# Fitting an antibody to a helical surface with mixed charges

A helical surface that mixes acidic, basic and nonpolar side chains poses a chemical problem: a binder must cover the greasy patches without burying charges that have no partner. Here the surface belongs to a helix-turn-helix domain-containing protein from Clostridia, and the binder is an antibody Fv.

Target: MYDDKAKIRDELIMTLTAELPVMRARLGMSQEVMASAIGVSRQTYSAIETRTKKMSWTMFMALIAVLDMNEATSVMLDQIPDFIQTIRQLTEKK

Starting antibody: VH: EVQLQQSGTVLARPGTSVKMSCKASGYTFTLYFMHWVKQRPGQGLEWIGSINTYDGKTNYKQKFKGKAKLTAVTSASTAYMEVNSLTNEDSAVYYCTRGLPSGGFDYWGQGTLVTVSA VL: DIQMTQTTSSLSASLGDRVTIGCRASQDVRKFLNWYQQKPDGAVRLLIYYASNLESGVPSRFSGSGSGTHFSLTISNLEQEDIGTYFCHQGKSGVRTFGSGTKLEIK

The two are predicted to dock like this:
């Protein structure tokens, strides 16, 4: 059974995972501080950045909320073509 | 299975317009941007523009603004491109292709050959 | 617009060879770089996305590397079916651009 939404989520997760260390550094945040901000253990967060654990969709959305609330990283997210618009489209339709 | 089926070959005269189609099947049409790419005989690939199939918003390479017009009909899962004021420089194969959030184009139509002859 | 340069326009190699095709961007595109194969009949296929990720169904003898402005596509153990033209493509900017292509022939 093909699931378009799962493919799109995986693409978004892959893209964010790859950009995450640079964006976190732009905020001046340690892994521990970022983990706390999104409600996970530091160990879980570190595993996401090293790709030993796949980011969940819930974690993706929490990270987007943190990054989009800060202007410096919000600009970085906007510089990824169609990224934010795709997130909106995926979450707006029932 | 994802498919992008494009309309057939067009023979056109200079100064006229052509409207070609790209019918999508096997996936949810409104979740993906549709992109259009031009290839002149013996030459490389040139991006024309994209359309957000959800809301109809478009983005064009500067040289194609006013030259190409992208539209989509969501109920028919079909994207369209119209190229106006045809000249010999518009003789090309035109591809539609499905865009991914990572920036890649994962499925391509078979192409529509447009030949403009004086 | 970001210019994508493939300085090698054609390349001739033997079956079983390893070939590397280069691509340079005029501006930093991070890893938003993709590779496509166009077969002689015109069919176009995604090979590599986000600089190094192999698209589903593409043989593992294809690999991509690079970041920023310098990228490469490597084909190991070249096979007859690999004949075609290879294009790099940047997906970083809203205006997408392709390299001019590298035609691969098997001698």
């Amino acid at each position: 059974m093909y699931d378009d939404k799962a493919k799109i989520r995986d693409e978004l997760i892959m893209t964010l995972t790859a950009e995450l260390p640079v964006m976190r550094a732009r905020l001046g945040m340690s892994q521990e501080v970022m983990a706390s901000a999104i409600g996970v253990s530091r160990q879980t967060y570190s595993a996401i950045e090293t790709r030993t654990k796949k980011m969940s969709w819930t974690m993706f959305m929490a990270l987007i909320a943190v990054l989009d609330m800060n202007e410096a990283t919000s600009v970085m997210l906007d510089q990824i073509p169609d990224f934010i618009q795709t997130i909106r489209q995926l979450t707006e339709k029932k | 299975e994802v498919q992008l089926q494009q309309s057939g070959t067009v023979l056109a005269r200079p100064g006229t317009s052509v409207k070609m189609s790209c019918k999508a099947s096997g996936y949810t049409f409104t979740l993906y941007f549709m992109h259009w790419v031009k290839q002149r005989p013996g030459q490389g690939l040139e991006w024309i523009g994209s359309i957000n199939t959800y809301d109809g918003k478009t983005n064009y390479k500067q040289k194609f603004k006013g030259k190409a017009k992208l539209t989509a009909v969501t109920s028919a899962s079909t994207a369209y491109m119209e190229v106006n004021s045809l000249t010999n420089e518009d003789s090309a194969v035109y591809y539609c292709t499905r865009g991914l959030p990572s920036g890649g184009f994962d499925y391509w139509g078979q192409g529509t050959l447009v030949t403009v002859s004086a | 617009d970001i210019q994508m340069t493939q300085t090698t326009s054609s390349l001739s190699a033997s079956l079983g060879d390893r070939v590397t095709i280069g691509c340079r961007a005029s501006q930093d595109v991070r890893k938003f770089l993709n590779w496509y194969q166009q077969k002689p009949d015109g069919a176009v296929r995604l090979l590599i996305y986000y600089a190094s990720n192999l698209e589903s169904g593409v043989p593992s003898r294809f690999s991509g590397s690079g970041s920023g402005t310098h990228f490469s596509l490597t084909i190991s153990n070249l096979e007859q079916e690999d004949i075609g033209t290879y294009f790099c493509h940047q997906g970083k900017s809203g205006v997408r651009t392709f390299g001019s292509g590298t035609k691969l022939e098997i001698k």

All structures come from models, and all binding effects are predicted from them rather than measured. Numbering is sequential along each chain. Each mutant is built on, and compared with, the incumbent, the best design so far.

## Around target Asp4 and Lys7

Would light-chain Glu55Gln hurt binding? No, it is predicted to have no real effect, and the starting design stays. Glutamate only grazes target Lys7 and glutamine makes no lasting contact, so this charge seems dispensable.

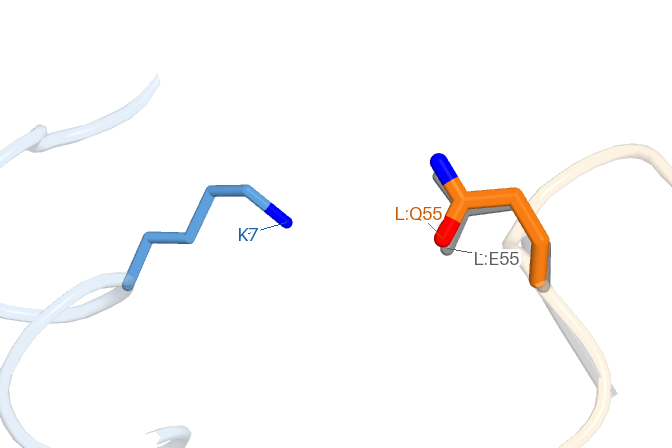
Light-chain Glu55Gln near target Lys7, with the old side chain gray, the new one orange and the target's residues blue. Each close-up shows one of several predicted models, with close polar atoms joined by dashes; the discussion ignores those that don't recur across predictions.

Will the target be bound less tightly after heavy-chain Leu31Phe and Ser102Arg? Yes, far less tightly in the prediction. Leucine rests against target Asp4, and serine hydrogen-bonds to target Glu11. Larger residues may crowd these sites, but the mutant cannot be placed reliably enough to tell.

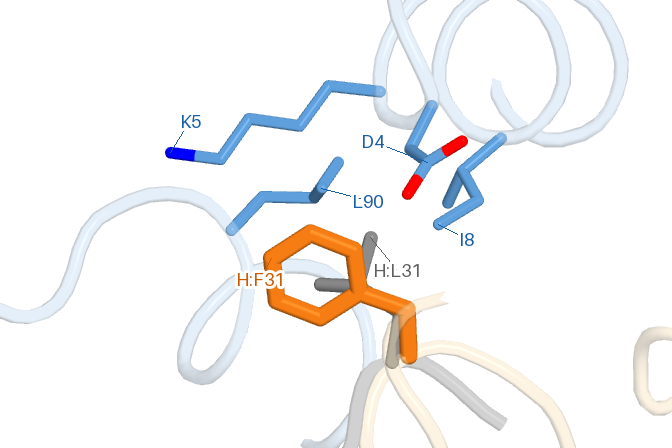
Heavy-chain Leu31Phe with target Asp4, Lys5 and Ile8.

Does the heavy-chain Thr28Ile mutant hold on as well as before? Yes, it is predicted to hold better, and it becomes the incumbent. Isoleucine keeps the packing and backbone hydrogen bond with target Asp4 but gives up threonine's side-chain hydrogen bond. These contacts do not explain the gain.

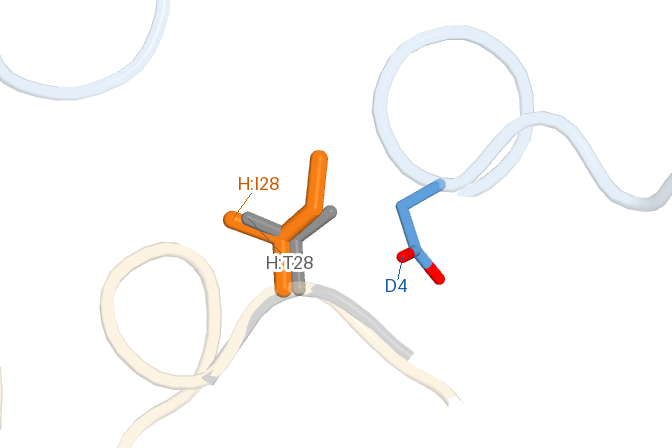
Heavy-chain Thr28Ile beside target Asp4.

What is the likely effect of heavy-chain Tyr27His and Thr30Glu? No real change in binding is predicted, so neither is kept. Either ring at position 27 merely brushes target Asp4. Glutamate adds a salt bridge to target Lys94, without evident net benefit to the pair.

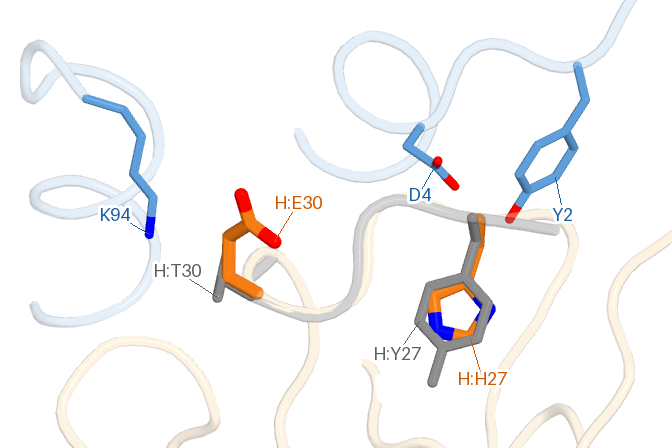
Heavy-chain Thr30Glu and Tyr27His with target Tyr2, Asp4 and Lys94.

Do heavy-chain Ile28Phe and light-chain Asn53Lys make a poorer binder than the incumbent? Yes, a far poorer one is predicted. Isoleucine sits against target Asp4, while asparagine skims target Met14. With no trustworthy structure for the mutant, neither the bulk nor the new charge can be singled out.

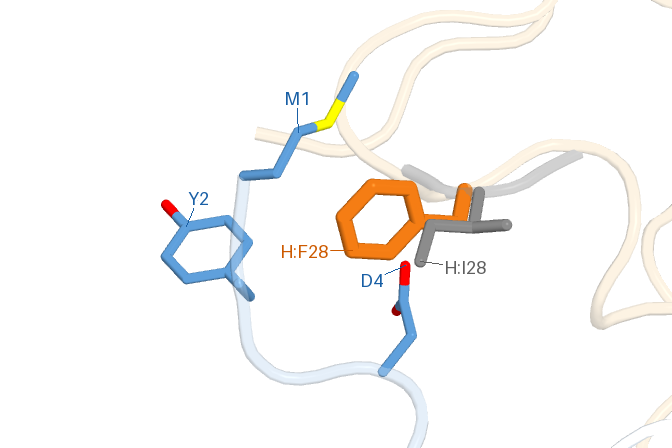
Heavy-chain Ile28Phe with target Met1, Tyr2 and Asp4.

## Around target Pro81 and Asp82

How does binding fare with light-chain Lys31Asn and Gly94Tyr? Predicted binding improves, and both are carried forward. Position 31 has no steady contact either way. In CDR-L3, tyrosine lies against target Pro81, which glycine hardly reaches, and light-chain Arg96 joins it there. Covering proline's nonpolar ring plausibly helps, though neither substitution is tested alone.

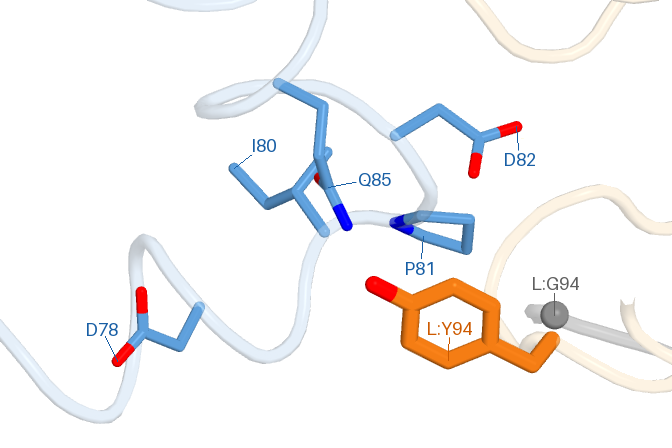
Light-chain Gly94Tyr with target Ile80, Pro81 and Asp82.

Would heavy-chain Tyr27Trp and Phe33Ile hurt binding? Yes, they are predicted to hurt, and the incumbent stays. Position 27 remains marginal, and isoleucine meets target Asp82 as phenylalanine does. A flat ring may fit better there, but the contacts leave the loss unexplained.

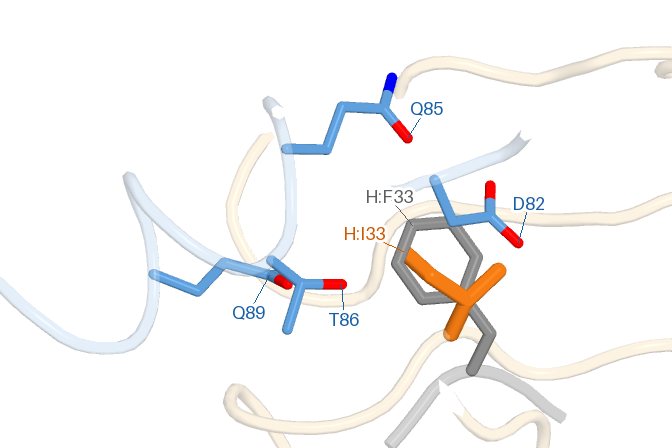
Heavy-chain Phe33Ile with target Asp82, Thr86 and Gln89.

## The CDR-H1 and CDR-L1 loops

Will binding loosen after heavy-chain Leu31Ser and Tyr32Met? Yes, it is predicted to loosen greatly. Serine loses leucine's packing against target Asp4 and Lys5. Methionine still reaches target Ile8 but lacks tyrosine's packing and hydrogen bond with Asp4. Heavy-chain Ile28 also lets go of that aspartate, and a new salt bridge to it from heavy-chain Arg98 apparently cannot compensate.

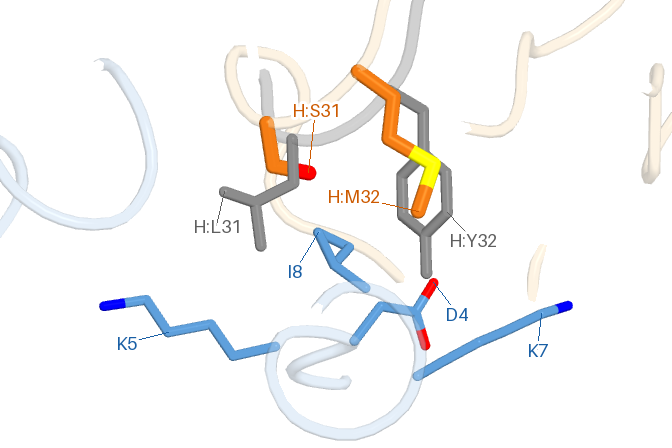
Heavy-chain Tyr32Met and Leu31Ser with target Asp4, Lys5 and Ile8.

Does the antibody hold on as well with heavy-chain Thr30Asp and light-chain Arg30Gly? Yes, even better by prediction, giving a new incumbent. Aspartate forms a salt bridge with target Lys94 and a backbone hydrogen bond to target Gln89. Glycine gives up arginine's salt bridge to target Glu19, but light-chain Lys92 takes it over, which may soften the cost.

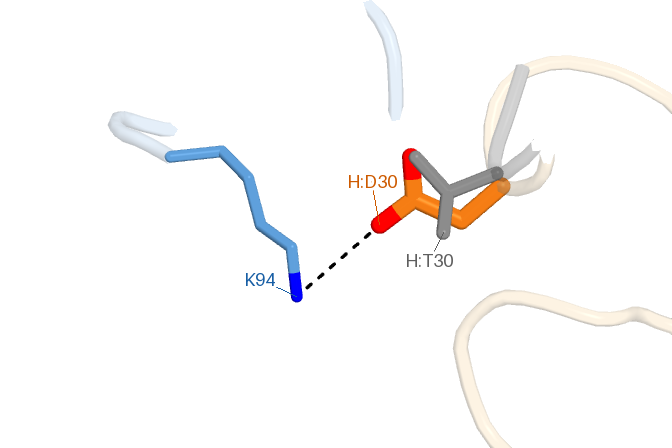
Heavy-chain Thr30Asp beside target Lys94.

## Along the target helix bearing Glu11 and Met14

What is the likely effect of heavy-chain Tyr32Glu and Ser102His with light-chain Tyr50Trp and Tyr94Ile? A large loss of binding is predicted. The replaced residues hydrogen-bond to target Asp4, Glu11, Arg51 and the Asp78 backbone, respectively. Glutamate might also repel Asp4, but no dependable structure emerges to show it.

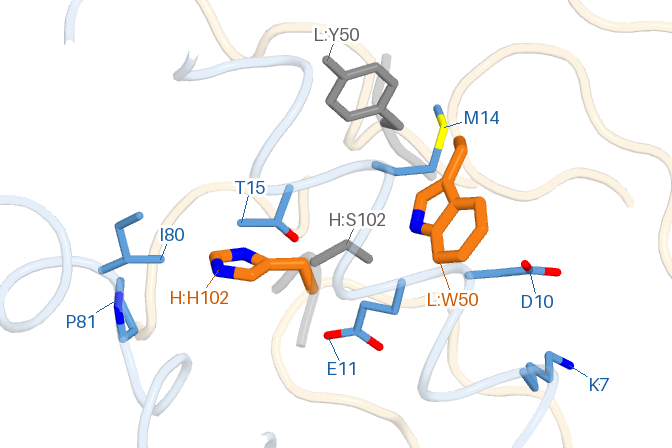
Light-chain Tyr50Trp and heavy-chain Ser102His with target Glu11, Met14 and Thr15.

Is the mutant with heavy-chain Tyr27Arg and Asp106Pro plus light-chain Phe32Ser and Tyr50Phe a poorer binder? Yes, it is computed to be far poorer. Proline removes the salt bridge to target Lys7, and serine abandons target Thr15. Arginine stays peripheral, while the new phenylalanine still covers target Met14 and Ala18 but cannot hydrogen-bond to Arg51. Several losses may add up.

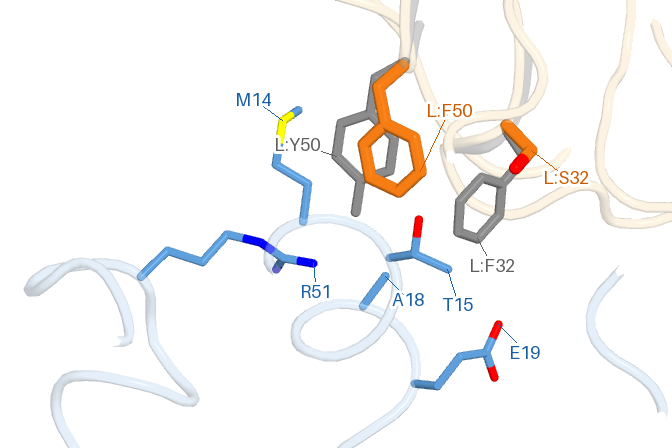
Light-chain Tyr50Phe and Phe32Ser with target Met14, Thr15 and Ala18.

How does binding respond to heavy-chain Leu31Arg and Arg98Tyr with light-chain Tyr50Trp and Arg96Tyr? Predicted binding is severely impaired. The mutant removes a possible repulsion between heavy-chain Arg98 and target Lys7, but also the salt bridge from light-chain Arg96 to target Asp82. Its placement is too uncertain to assign a cause.

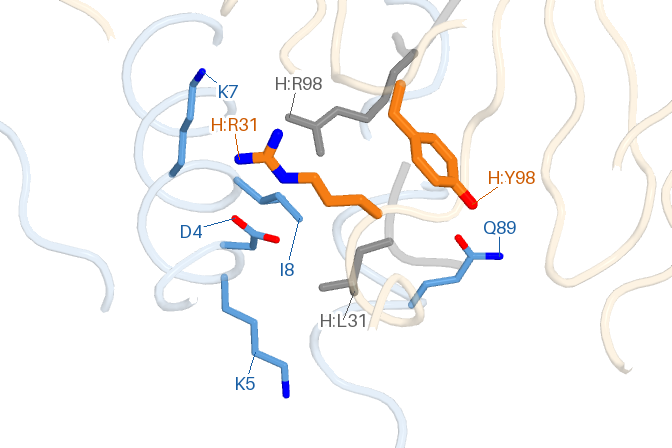
Heavy-chain Leu31Arg and Arg98Tyr with target Asp4, Lys5 and Lys7.

Would heavy-chain Pro101Leu and light-chain Tyr50Ser hurt binding? Yes, they are predicted to hurt badly. In CDR-H3, leucine trades target Ile8 for Asp82 and Thr86. It gains a backbone hydrogen bond to target Glu11, but heavy-chain Ser102 loses its own bonds there, suggesting that proline shapes the loop. The new serine leaves target Met14, Ala18 and Arg51 without tyrosine's contacts.

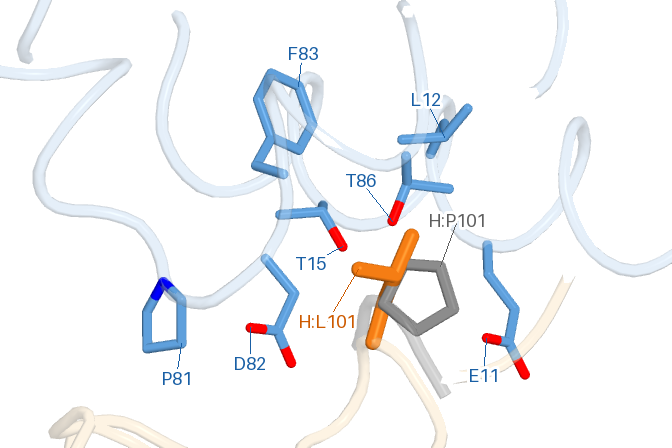
Heavy-chain Pro101Leu with target Glu11, Leu12, Asp82 and Thr86.

Will the target be bound less tightly after heavy-chain Ile28Val and light-chain Tyr50Phe? No, tighter binding is predicted, and both are kept. Valine preserves the contacts with target Asp4. Phenylalanine still covers target Met14 and Ala18, so tyrosine's hydrogen bond to target Arg51 seems unnecessary. No new contact accounts for the improvement.

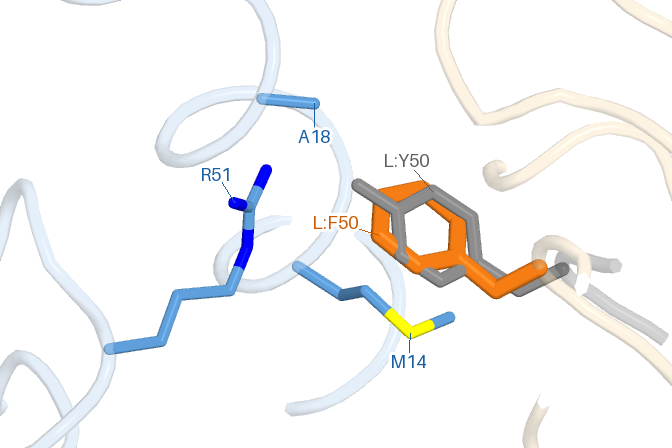
Light-chain Tyr50Phe with target Met14, Ala18 and Arg51.

## The CDR-L3 loop and its neighbors

Does the mutant with light-chain Gly30Arg, Phe50Leu, Lys92Tyr and Ser93Trp hold on as well? Yes, it is predicted to hold better, and it becomes the incumbent. Arginine reclaims the salt bridge to target Glu19 from position 92, where tyrosine now lies against target Gln79 and makes a backbone hydrogen bond to it. Leucine keeps target Met14 but loses Ala18, and tryptophan makes only glancing contact. Engaging both Glu19 and Gln79 may help, though the gain belongs to the whole set.

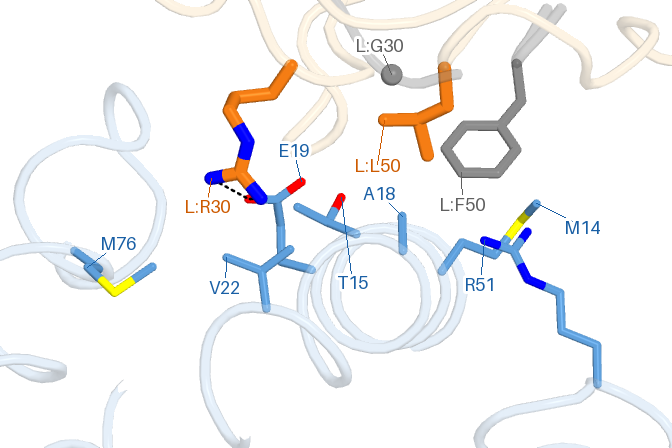
Light-chain Phe50Leu and Gly30Arg with target Met14, Ala18 and Glu19.

What is the likely effect of heavy-chain Pro101Leu and light-chain Tyr94Gly? A large drop in binding is expected. Leucine again leaves target Ile8 and reaches Asp82 and Thr86. Glycine removes faint contacts with target Pro81 and Asp82, and light-chain Tyr92 slips off target Gln79. Both Pro101Leu mutants fare badly, which implicates that substitution without isolating it.

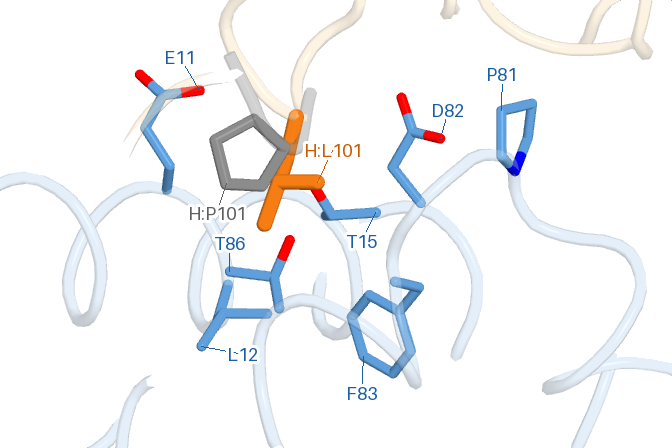
Heavy-chain Pro101Leu among target Glu11, Leu12, Pro81 and Asp82.

## The heavy-chain rim

Do heavy-chain Val28Thr and Tyr32Phe make a poorer binder? No, an equivalent one is predicted, and the incumbent stays. Threonine adds a hydrogen bond to target Asp4 as phenylalanine gives one up, so the effects may cancel. The ring still rests on target Asp4 and Ile8.

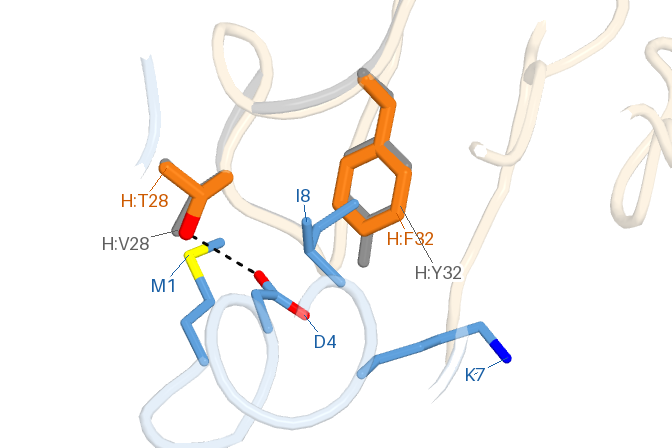
Heavy-chain Tyr32Phe and Val28Thr with target Asp4, Lys7 and Ile8.

How does binding fare with heavy-chain Tyr54His? Predicted binding is essentially unchanged, and tyrosine stays. Histidine keeps the packing against target Gln89 and the hydrogen bond to Glu92. Target Lys94 loses both the ring contact and its salt bridge with heavy-chain Asp30, suggesting that neither is essential.

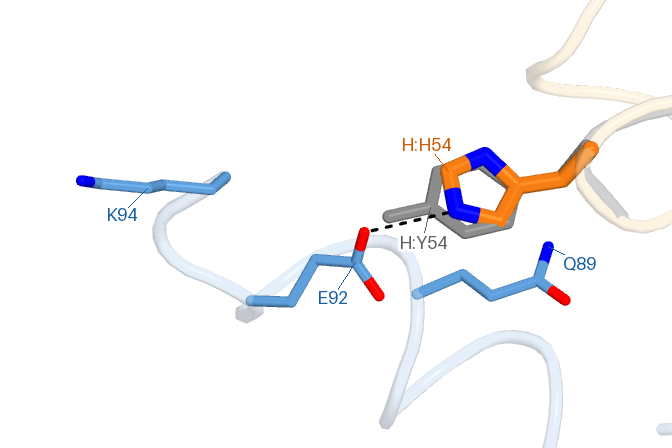
Heavy-chain Tyr54His with target Gln89, Glu92 and Lys94.

## The whole interface

The best design is predicted to bind far better than the start, with a confidently modelled interface. It carries heavy-chain Thr28Val and Thr30Asp, and light-chain Lys31Asn, Tyr50Leu, Lys92Tyr, Ser93Trp and Gly94Tyr.

Its sequence: VH: EVQLQQSGTVLARPGTSVKMSCKASGYVFDLYFMHWVKQRPGQGLEWIGSINTYDGKTNYKQKFKGKAKLTAVTSASTAYMEVNSLTNEDSAVYYCTRGLPSGGFDYWGQGTLVTVSA VL: DIQMTQTTSSLSASLGDRVTIGCRASQDVRNFLNWYQQKPDGAVRLLIYLASNLESGVPSRFSGSGSGTHFSLTISNLEQEDIGTYFCHQGYWYVRTFGSGTKLEIK

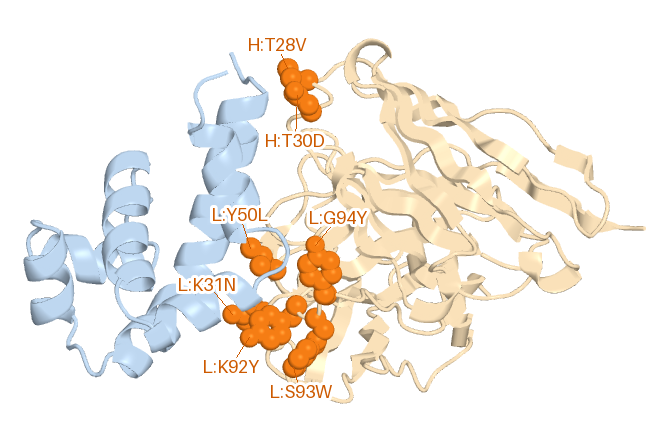
The final complex, with the target pale blue, the binder pale orange and side chains that differ from the start as orange spheres.

On the heavy chain, the predictions favor a compact, branched residue at 28, leucine at 31 and an aromatic ring at 32, all around target Asp4. They also favor keeping heavy-chain Phe33 against target Asp82, heavy-chain Pro101 and Ser102 against target Glu11, and heavy-chain Asp106 opposite target Lys7.

On the light chain, they favor phenylalanine or leucine at 50 over target Met14, phenylalanine at 32 over target Thr15, and tyrosines at 92 and 94 near target Gln79 and Pro81. Every incumbent offers target Glu19 and Asp82 positive partners, finally light-chain Arg30 and Arg96.

The changes to avoid, all judged from combined substitutions, are enlarging heavy-chain positions 31 and 102, replacing heavy-chain Pro101 with leucine, stripping the packing around target Asp4, and putting serine or tryptophan at light-chain position 50.